# Shaping a minibinder for ribosomal protein bL17

The target is bL17, a protein of the large ribosomal subunit from Polynucleobacter asymbioticus. Its binding site combines strands bearing hydrophobic and charged side chains with a C-terminal tail rich in glutamate and valine.

Target sequence: MRHGNGLRKLNRTSSHRLAMLRNMSNSLLEHEVIKTTLPKAKELRMVVEPLITLGKKDNLANRRLAFNRTRDRDIVTKLFTELGPRYATRPGGYLRILKFGFRHGDNAPMALVELVDRPEVEETAVVAE

Starting minibinder, 63 residues: PSRRSIFRRIRERFDSREDAFFMYRILMRLFGGDLEEIMRMLEGADTRNEIIEAVIRKIDENQ

Predicted complex (target, then binder):
Amino acid sequence: MRHGNGLRKLNRTSSHRLAMLRNMSNSLLEHEVIKTTLPKAKELRMVVEPLITLGKKDNLANRRLAFNRTRDRDIVTKLFTELGPRYATRPGGYLRILKFGFRHGDNAPMALVELVDRPEVEETAVVAE
Amino acid sequence: PSRRSIFRRIRERFDSREDAFFMYRILMRLFGGDLEEIMRMLEGADTRNEIIEAVIRKIDENQ
């Protein structure tokens, strides 16, 4: 895009949206389950899954990259000490999304988003499936 | 209460097995694996939406 005037308006909206996405991704990484709208859940996947993949290889360059994206030192620590190792053998697909209805005022489609747990919660023996 | 009995109560209220597994995992995470607390909540929830509302309340408490 070549027009600064349109970009100026979009820049303020884009900055607000980017800050919202960062805050939401940090919340998901911290709590591992959140509530949001379905479109935001899909955008969140594109932000969070690369962060988890980045956490699989702990070195200074990767920690700096993660901090530049999250701006939160506690989240960076969790990425490299907990989440990266947790998903080390999983090539991707770390998030699951459950659609659950619509928000009252604006009828926005809503979703729960979680980080996939280990196989213990899906044991066939537990549920006799 | 057993994990099997908890999953069965969830499965009865959700349309697919995969959604029931999703909800089972969320409940185990949010309630710290406290099977008695989870079963008490499920006994007070008659519908899918009531279970989801209980999850949302727990998320709001923890976050």

All structures and binding changes here come from computational prediction, and none is measured. Each design mutates the running best, initially the starting binder, and its mutations carry forward only if it takes the lead.

## 1. F21Y and D60N

Binder Phe21 rests against target Val127, while binder Asp60 grazes target Lys35. What do F21Y and D60N mean for predicted target engagement?

Engagement is probably weaker. Tyr21 hydrogen-bonds to the target backbone at Pro119 and Glu123, and Asn60 remains peripheral. The hydroxyl may draw the ring away from a useful hydrophobic contact, though neither mutation is tested alone.

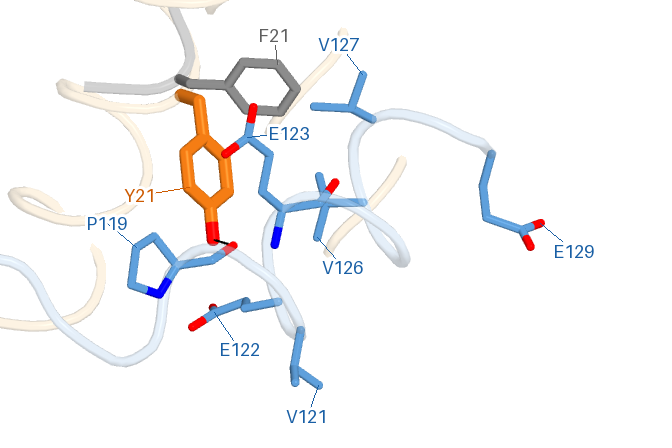
F21Y near target Pro119, Glu123 and Val127, with the old side chain gray, the new one orange and target residues blue. These views use one predicted model apiece and draw its polar contacts as dashes; the description keeps to bonds found in a majority of the models.

## 2. M23L and R48N

Binder Met23 lightly touches target Leu98 and Leu112, and binder Arg48 hydrogen-bonds to the backbone of target Lys99. Is the M23L/R48N design worse at binding than the running best?

Yes, it is predicted to be far worse, with no reliable placement on the target. Asparagine may be too short to reach that backbone, but M23L could also be responsible.

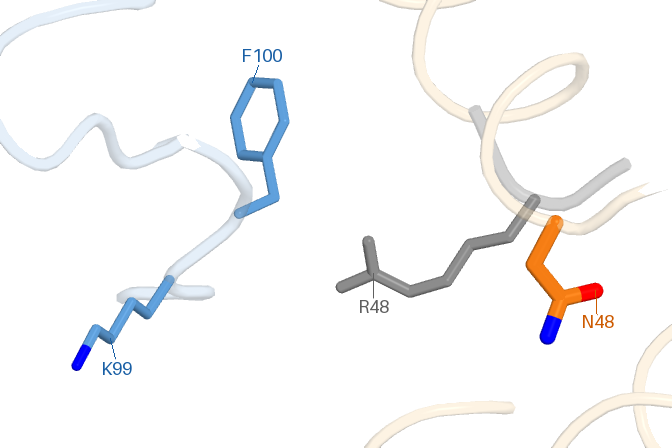
R48N beside target Lys99 and Phe100.

## 3. M28R and R29K

Binder Met28 has no steady contact. Binder Arg29 forms salt bridges with target Glu32, Glu114 and Asp117, but lies near the target's positive Arg86. Do M28R and R29K give tighter, looser or unchanged binding?

Modelled binding is slightly tighter, and this becomes the running best. Arg28 pairs with target Glu122. Lys29 keeps the bridges to target Glu114 and Asp117 and a hydrogen bond to the Leu115 backbone, without approaching Arg86. Both added attraction and reduced repulsion could contribute.

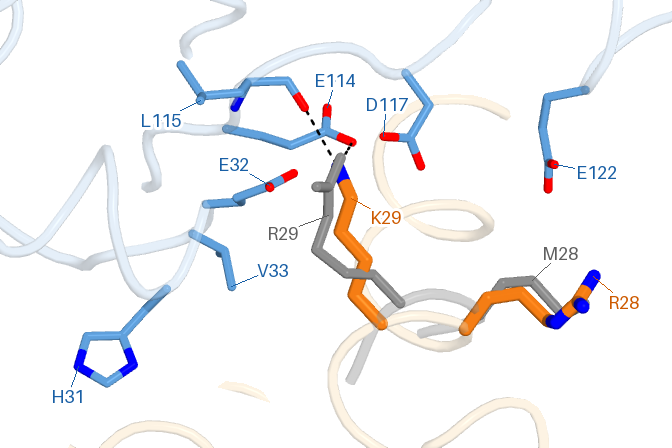
M28R and R29K with target Glu32, Glu114, Leu115, Asp117 and Glu122.

## 4. F7Y and F22T

Binder Phe7, in helix 1, touches target Val126. Binder Phe22, in helix 2, lies across target Arg96, Ile97, Leu98, Leu112 and Glu114. Do F7Y and F22T leave binding better or worse?

Predicted binding is far better, and both mutations carry forward. Tyr7 still meets target Val126, while Thr22 touches just Arg96 and Glu114. Binder Tyr24 gains a hydrogen bond to target Glu122, and binder Arg25 adds contact with target Val116 and a salt bridge to Glu123. A smaller residue at 22 may let helix 2 settle against the tail, although Tyr7 could share the credit.

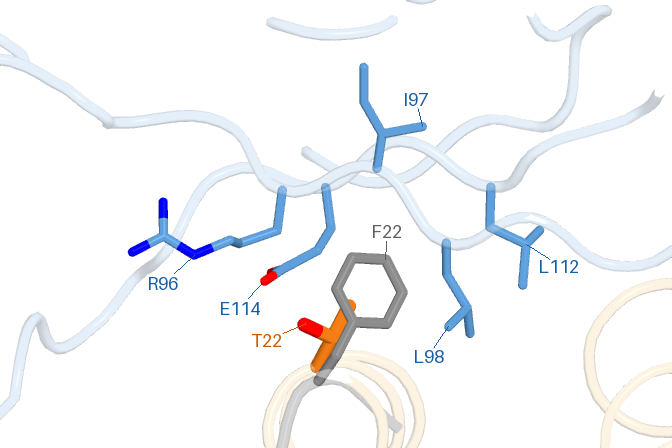
F22T against target Arg96, Ile97, Leu98, Leu112 and Glu114.

## 5. Y24F and R48K

Binder Tyr24 hydrogen-bonds to target Glu122 and touches Val126, while binder Arg48 bonds to the target's Lys99 backbone. Are Y24F and R48K likely to hurt the interaction?

No, the predicted interaction stays about the same. Phe24 retains target Val126, and Lys48 only brushes Lys99. Both hydrogen bonds seem dispensable here, perhaps offset by small packing gains elsewhere.

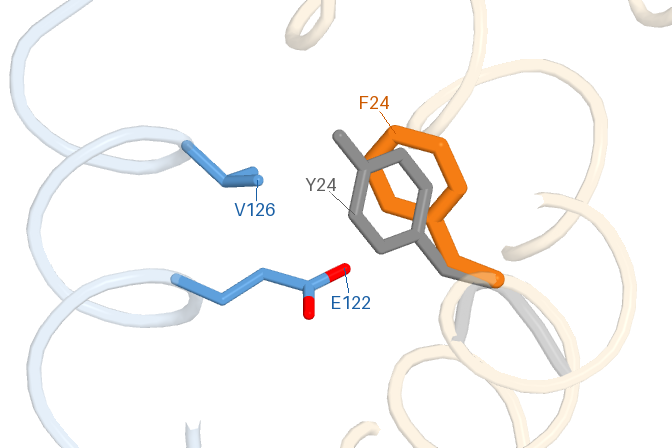
Y24F beside target Glu122 and Val126.

## 6. F21H and T22K

Binder Phe21 contacts target Glu123, Val126 and Val127, and binder Thr22 meets target Arg96 and Glu114. Does the F21H/T22K design outperform the running best?

No, it is predicted to underperform by a wide margin, and its bound position is uncertain. Lysine may bring unwelcome length and positive charge near target Arg96, while histidine may suit the valines poorly.

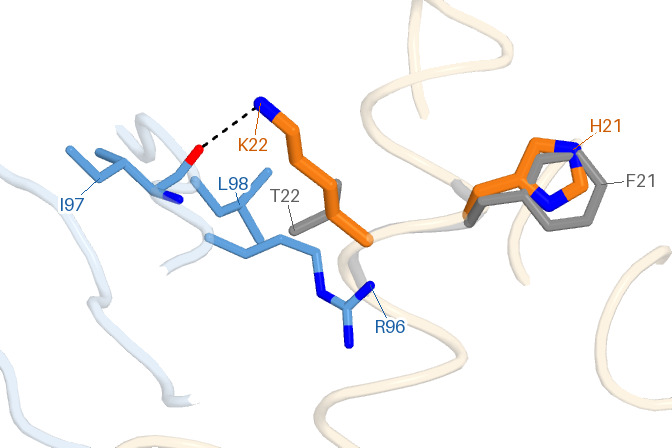
T22K and F21H near target Arg96, Ile97 and Leu98, with the earlier binder overlaid on the new pose.

## 7. T22M and K29R

Binder Thr22 touches target Arg96 and Glu114, while binder Lys29 contacts target Glu32, Glu114, Leu115 and Asp117. How should T22M and K29R affect engagement?

Engagement is expected to weaken. Met22 spreads over the same target residues that phenylalanine covers. Arg29 bridges to target Glu32 and Asp117, but loses Glu114 and approaches Arg86. Bulk at 22, repulsion at 29 or both may outweigh the extra contacts.

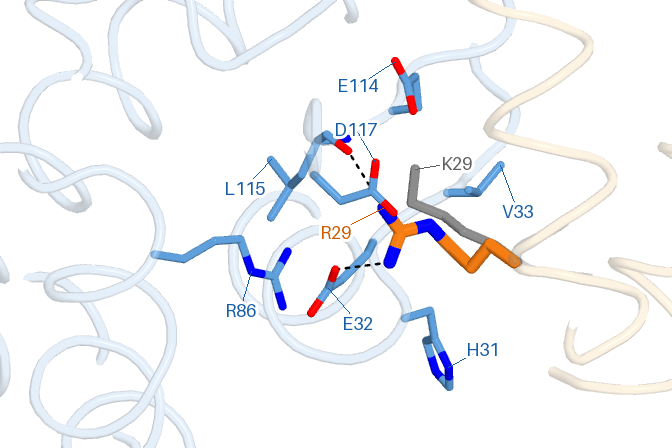
K29R among target Glu32, Arg86, Glu114 and Asp117.

## 8. I56V and I59G

In binder helix 4, Ile56 sits against target Lys35 and Phe100, while Ile59 skims target Val33, Ile34 and Leu112. What is the verdict on I56V with I59G: tighter, looser or the same?

Computed binding is far looser, and no dependable bound arrangement emerges. Both mutations remove hydrophobic surface, and glycine can destabilize a helix, so either might undermine this side of the interface.

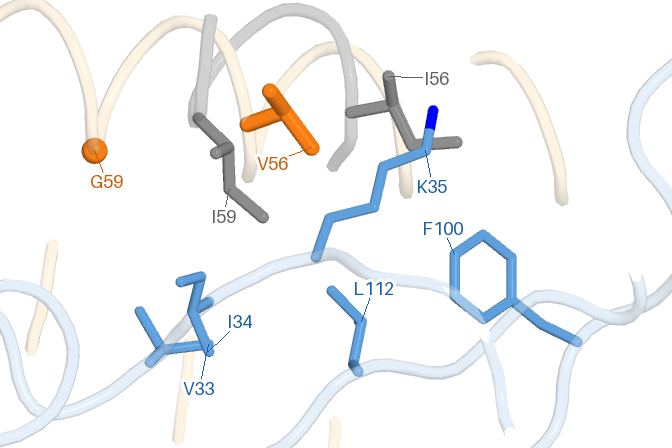
I56V and I59G with target Val33, Ile34, Lys35, Phe100 and Leu112.

## 9. S2N and R4F

Binder Ser2 barely reaches target Glu129, which binder Arg4 holds through packing and backbone hydrogen bonds. Is binding better or worse with S2N and R4F?

Neither, as predicted binding looks about equal. Asn2 has no stable partner, and Phe4 touches target Glu129 without hydrogen bonds. Binder Arg3 gains a salt bridge to target Glu122, which may balance losses elsewhere.

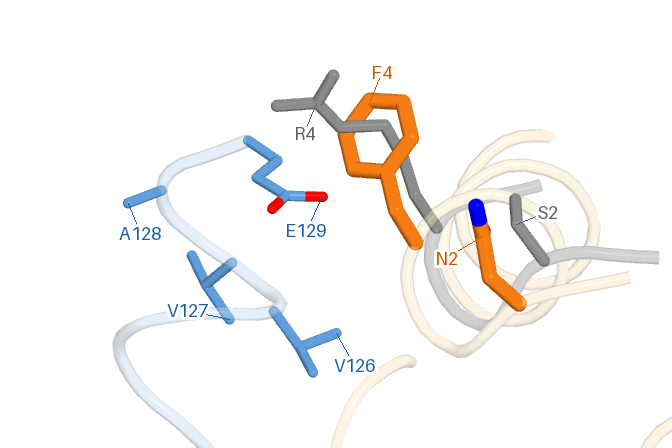
R4F and S2N near target Val126, Val127, Ala128 and Glu129.

## 10. Y7L

Binder Tyr7 leans on target Val126. Would Y7L harm the interaction?

No, the modelled interaction is essentially unchanged. Leu7 meets the same valine, suggesting that hydrophobic contact suffices here without a ring or hydroxyl.

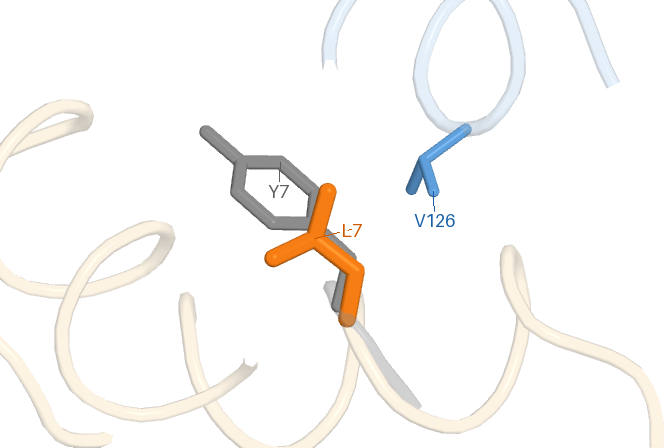
Y7L beside target Val126.

## 11. F21L and V55A

Binder Phe21 covers target Glu123, Val126 and Val127, and binder Val55 touches target Leu112. Does the F21L/V55A design beat the running best at binding?

No, they are predicted to perform alike. Leu21 keeps target Glu123 and Val127, while Ala55 makes no steady contact. The mutations could each be neutral, or their effects could cancel.

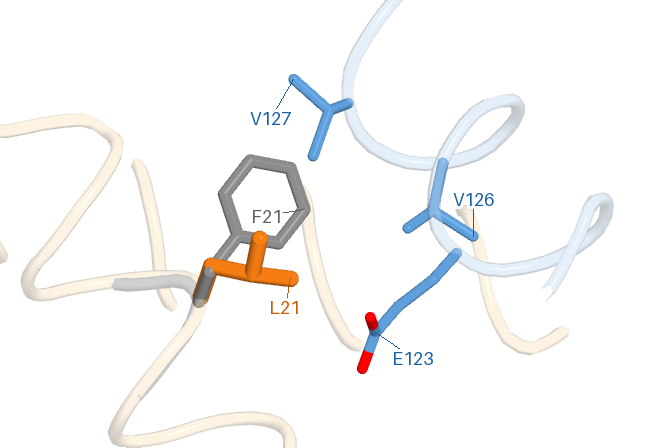
F21L with target Glu123, Val126 and Val127.

## 12. S16D and K29R

Binder Ser16 lies in a loop with no regular target partner. Binder Lys29 bridges to target Glu114 and contacts Glu32, Leu115 and Asp117. What consequence do S16D and K29R have for engagement?

Predicted engagement is weaker. Asp16 also lacks a partner, while Arg29 pairs with all three acidic target residues but again nears Arg86. The recurrence suggests that lysine fits this mixed-charge patch better, though an indirect effect of S16D remains possible.

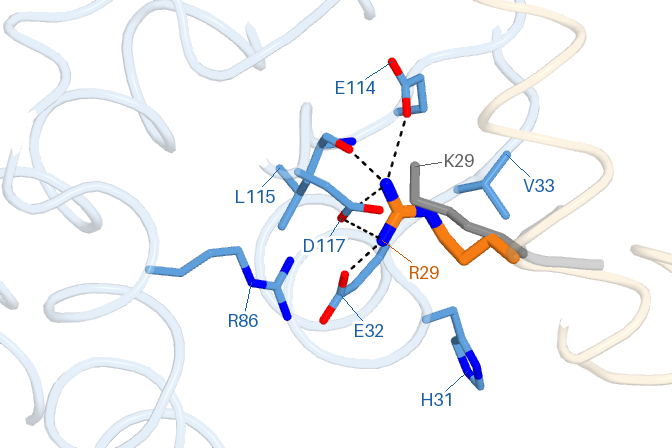
K29R near target Glu32, Val33, Arg86, Glu114 and Asp117.

## 13. R28Q

Binder Arg28 forms a salt bridge with target Glu122 and lies near target Arg118. Does the R28Q design bind worse than the running best?

Yes, its computed binding is worse. Gln28 makes no lasting contact. Arginine's reach and charge apparently help it engage the tail, despite the like charge nearby.

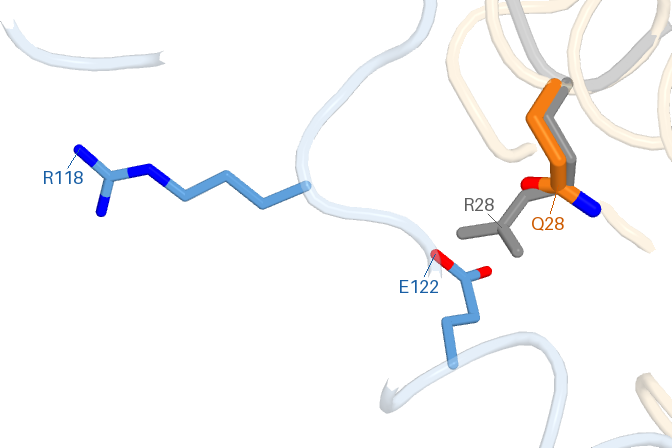
R28Q with target Arg118 and Glu122.

## 14. S2T and F21L

Binder Ser2 grazes target Glu129, and binder Phe21 rests on target Glu123, Val126 and Val127. Is binding tighter, looser or the same with S2T and F21L?

It is predicted to be tighter, making this the running best. Thr2 has no steady contact, and Leu21 retains target Glu123 and Val127. Binder Arg3, Tyr7 and Arg25 gain contacts with target Glu122, Val127 and Arg118, respectively. Leucine may accommodate the tail better, a benefit perhaps masked by V55A in design 11, but S2T could also contribute.

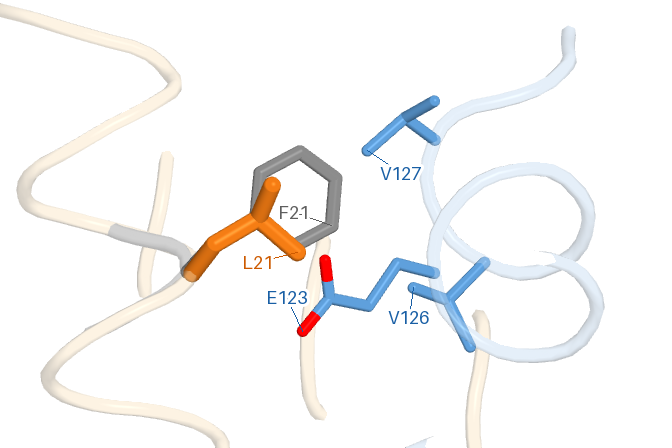
F21L beside target Glu123, Val126 and Val127.

## 15. R4W

Binder Arg4 hydrogen-bonds to the backbone of target Ala128 and touches Glu129. Does R4W leave binding better or worse than in the running best?

Modelled binding is worse. Trp4 lies against target Glu123, Val126 and Val127, while binder Tyr7 loses both valines and binder Arg3 loses its salt bridge. Since phenylalanine is tolerated in design 9, the likely problem is the larger ring competing with its neighbors for the tail.

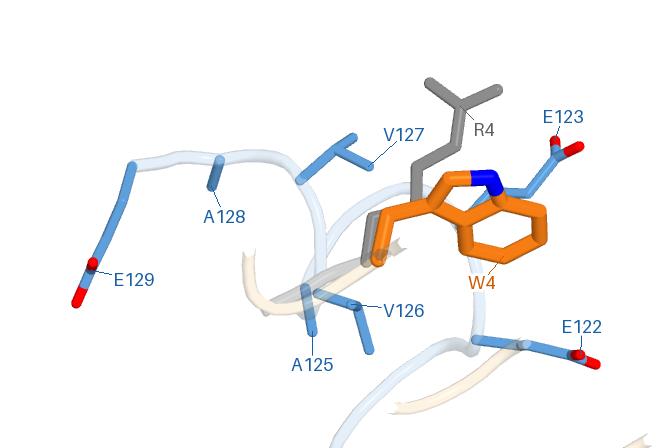
R4W among target Glu123, Val126, Val127, Ala128 and Glu129.

## 16. R3E

Binder Arg3 pairs with target Glu122. Is the charge reversal R3E likely to hurt the interaction?

No, it is expected to help slightly, and it carries forward. Glu3 bridges to target Arg118 and touches Val126, although binder Tyr24 and Arg28 lose their bonds to target Glu122. An acidic partner for target Arg118 may offset the positive binder residues around it.

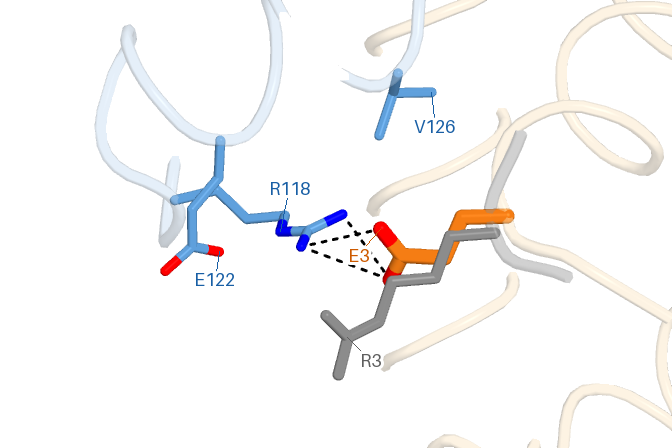
R3E with target Arg118, Glu122 and Val126.

## 17. K29R and I56S

Binder Lys29 bridges to target Glu114 and Asp117, while binder Ile56 nestles against target Lys35 and Phe100. Does the K29R/I56S design outperform the running best?

No, its predicted binding is far worse. Arg29 again approaches target Arg86, and Ser56 hydrogen-bonds to target Lys35 but leaves Phe100. Binder Leu30 and Val55 also lose their packing. Lost hydrophobic contact plausibly compounds the cost of arginine.

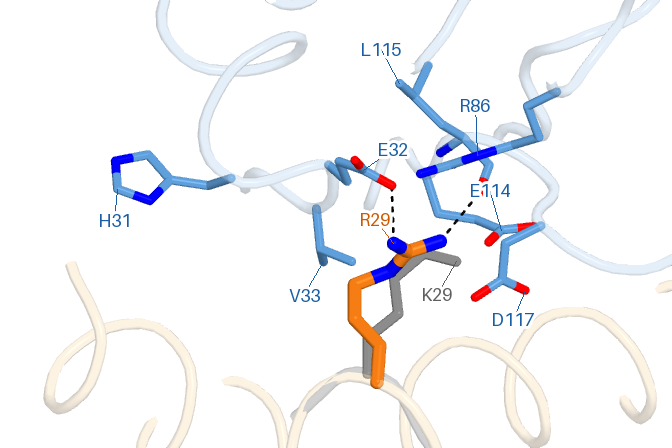
K29R beside target Glu32, Arg86, Glu114, Leu115 and Asp117.

## What the target asks of a binder

Design 16 is the overall best, with a confidently modelled interface and far better predicted binding than the start. It carries S2T, R3E, F7Y, F21L, F22T, M28R and R29K.

Final sequence: PTERSIYRRIRERFDSREDALTMYRILRKLFGGDLEEIMRMLEGADTRNEIIEAVIRKIDENQ

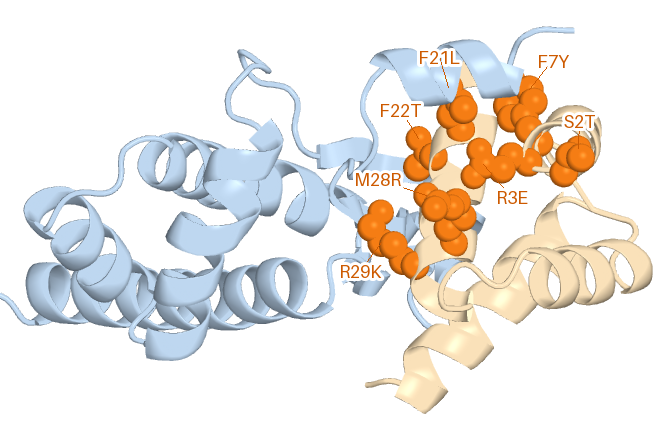
The whole final complex, with the target pale blue, the binder pale orange and side chains that differ from the start as orange spheres.

Against the target's strands, the predictions favor a small residue such as threonine at binder position 22, and lysine at 29 to pair with target Glu114 and Asp117. Binder Arg25 bridges to target Glu114 and Glu123, and binder Ile26 covers target Val33 and Leu112, though neither is varied. In helix 4, binder Ile52, Val55 and Ile56 supply hydrophobic contact with target Phe100 and Leu112.

Along the tail, the predictions favor leucine at binder position 21, tyrosine or leucine at 7, arginine at 28 and, slightly, glutamate at 3 opposite target Arg118.

They disfavor tryptophan at binder position 4 and glutamine at 28. Paired mutations also argue, less directly, against polar rings at 21, long or bulky residues at 22, arginine at 29, M23L with R48N, and trimming the isoleucines at 56 and 59.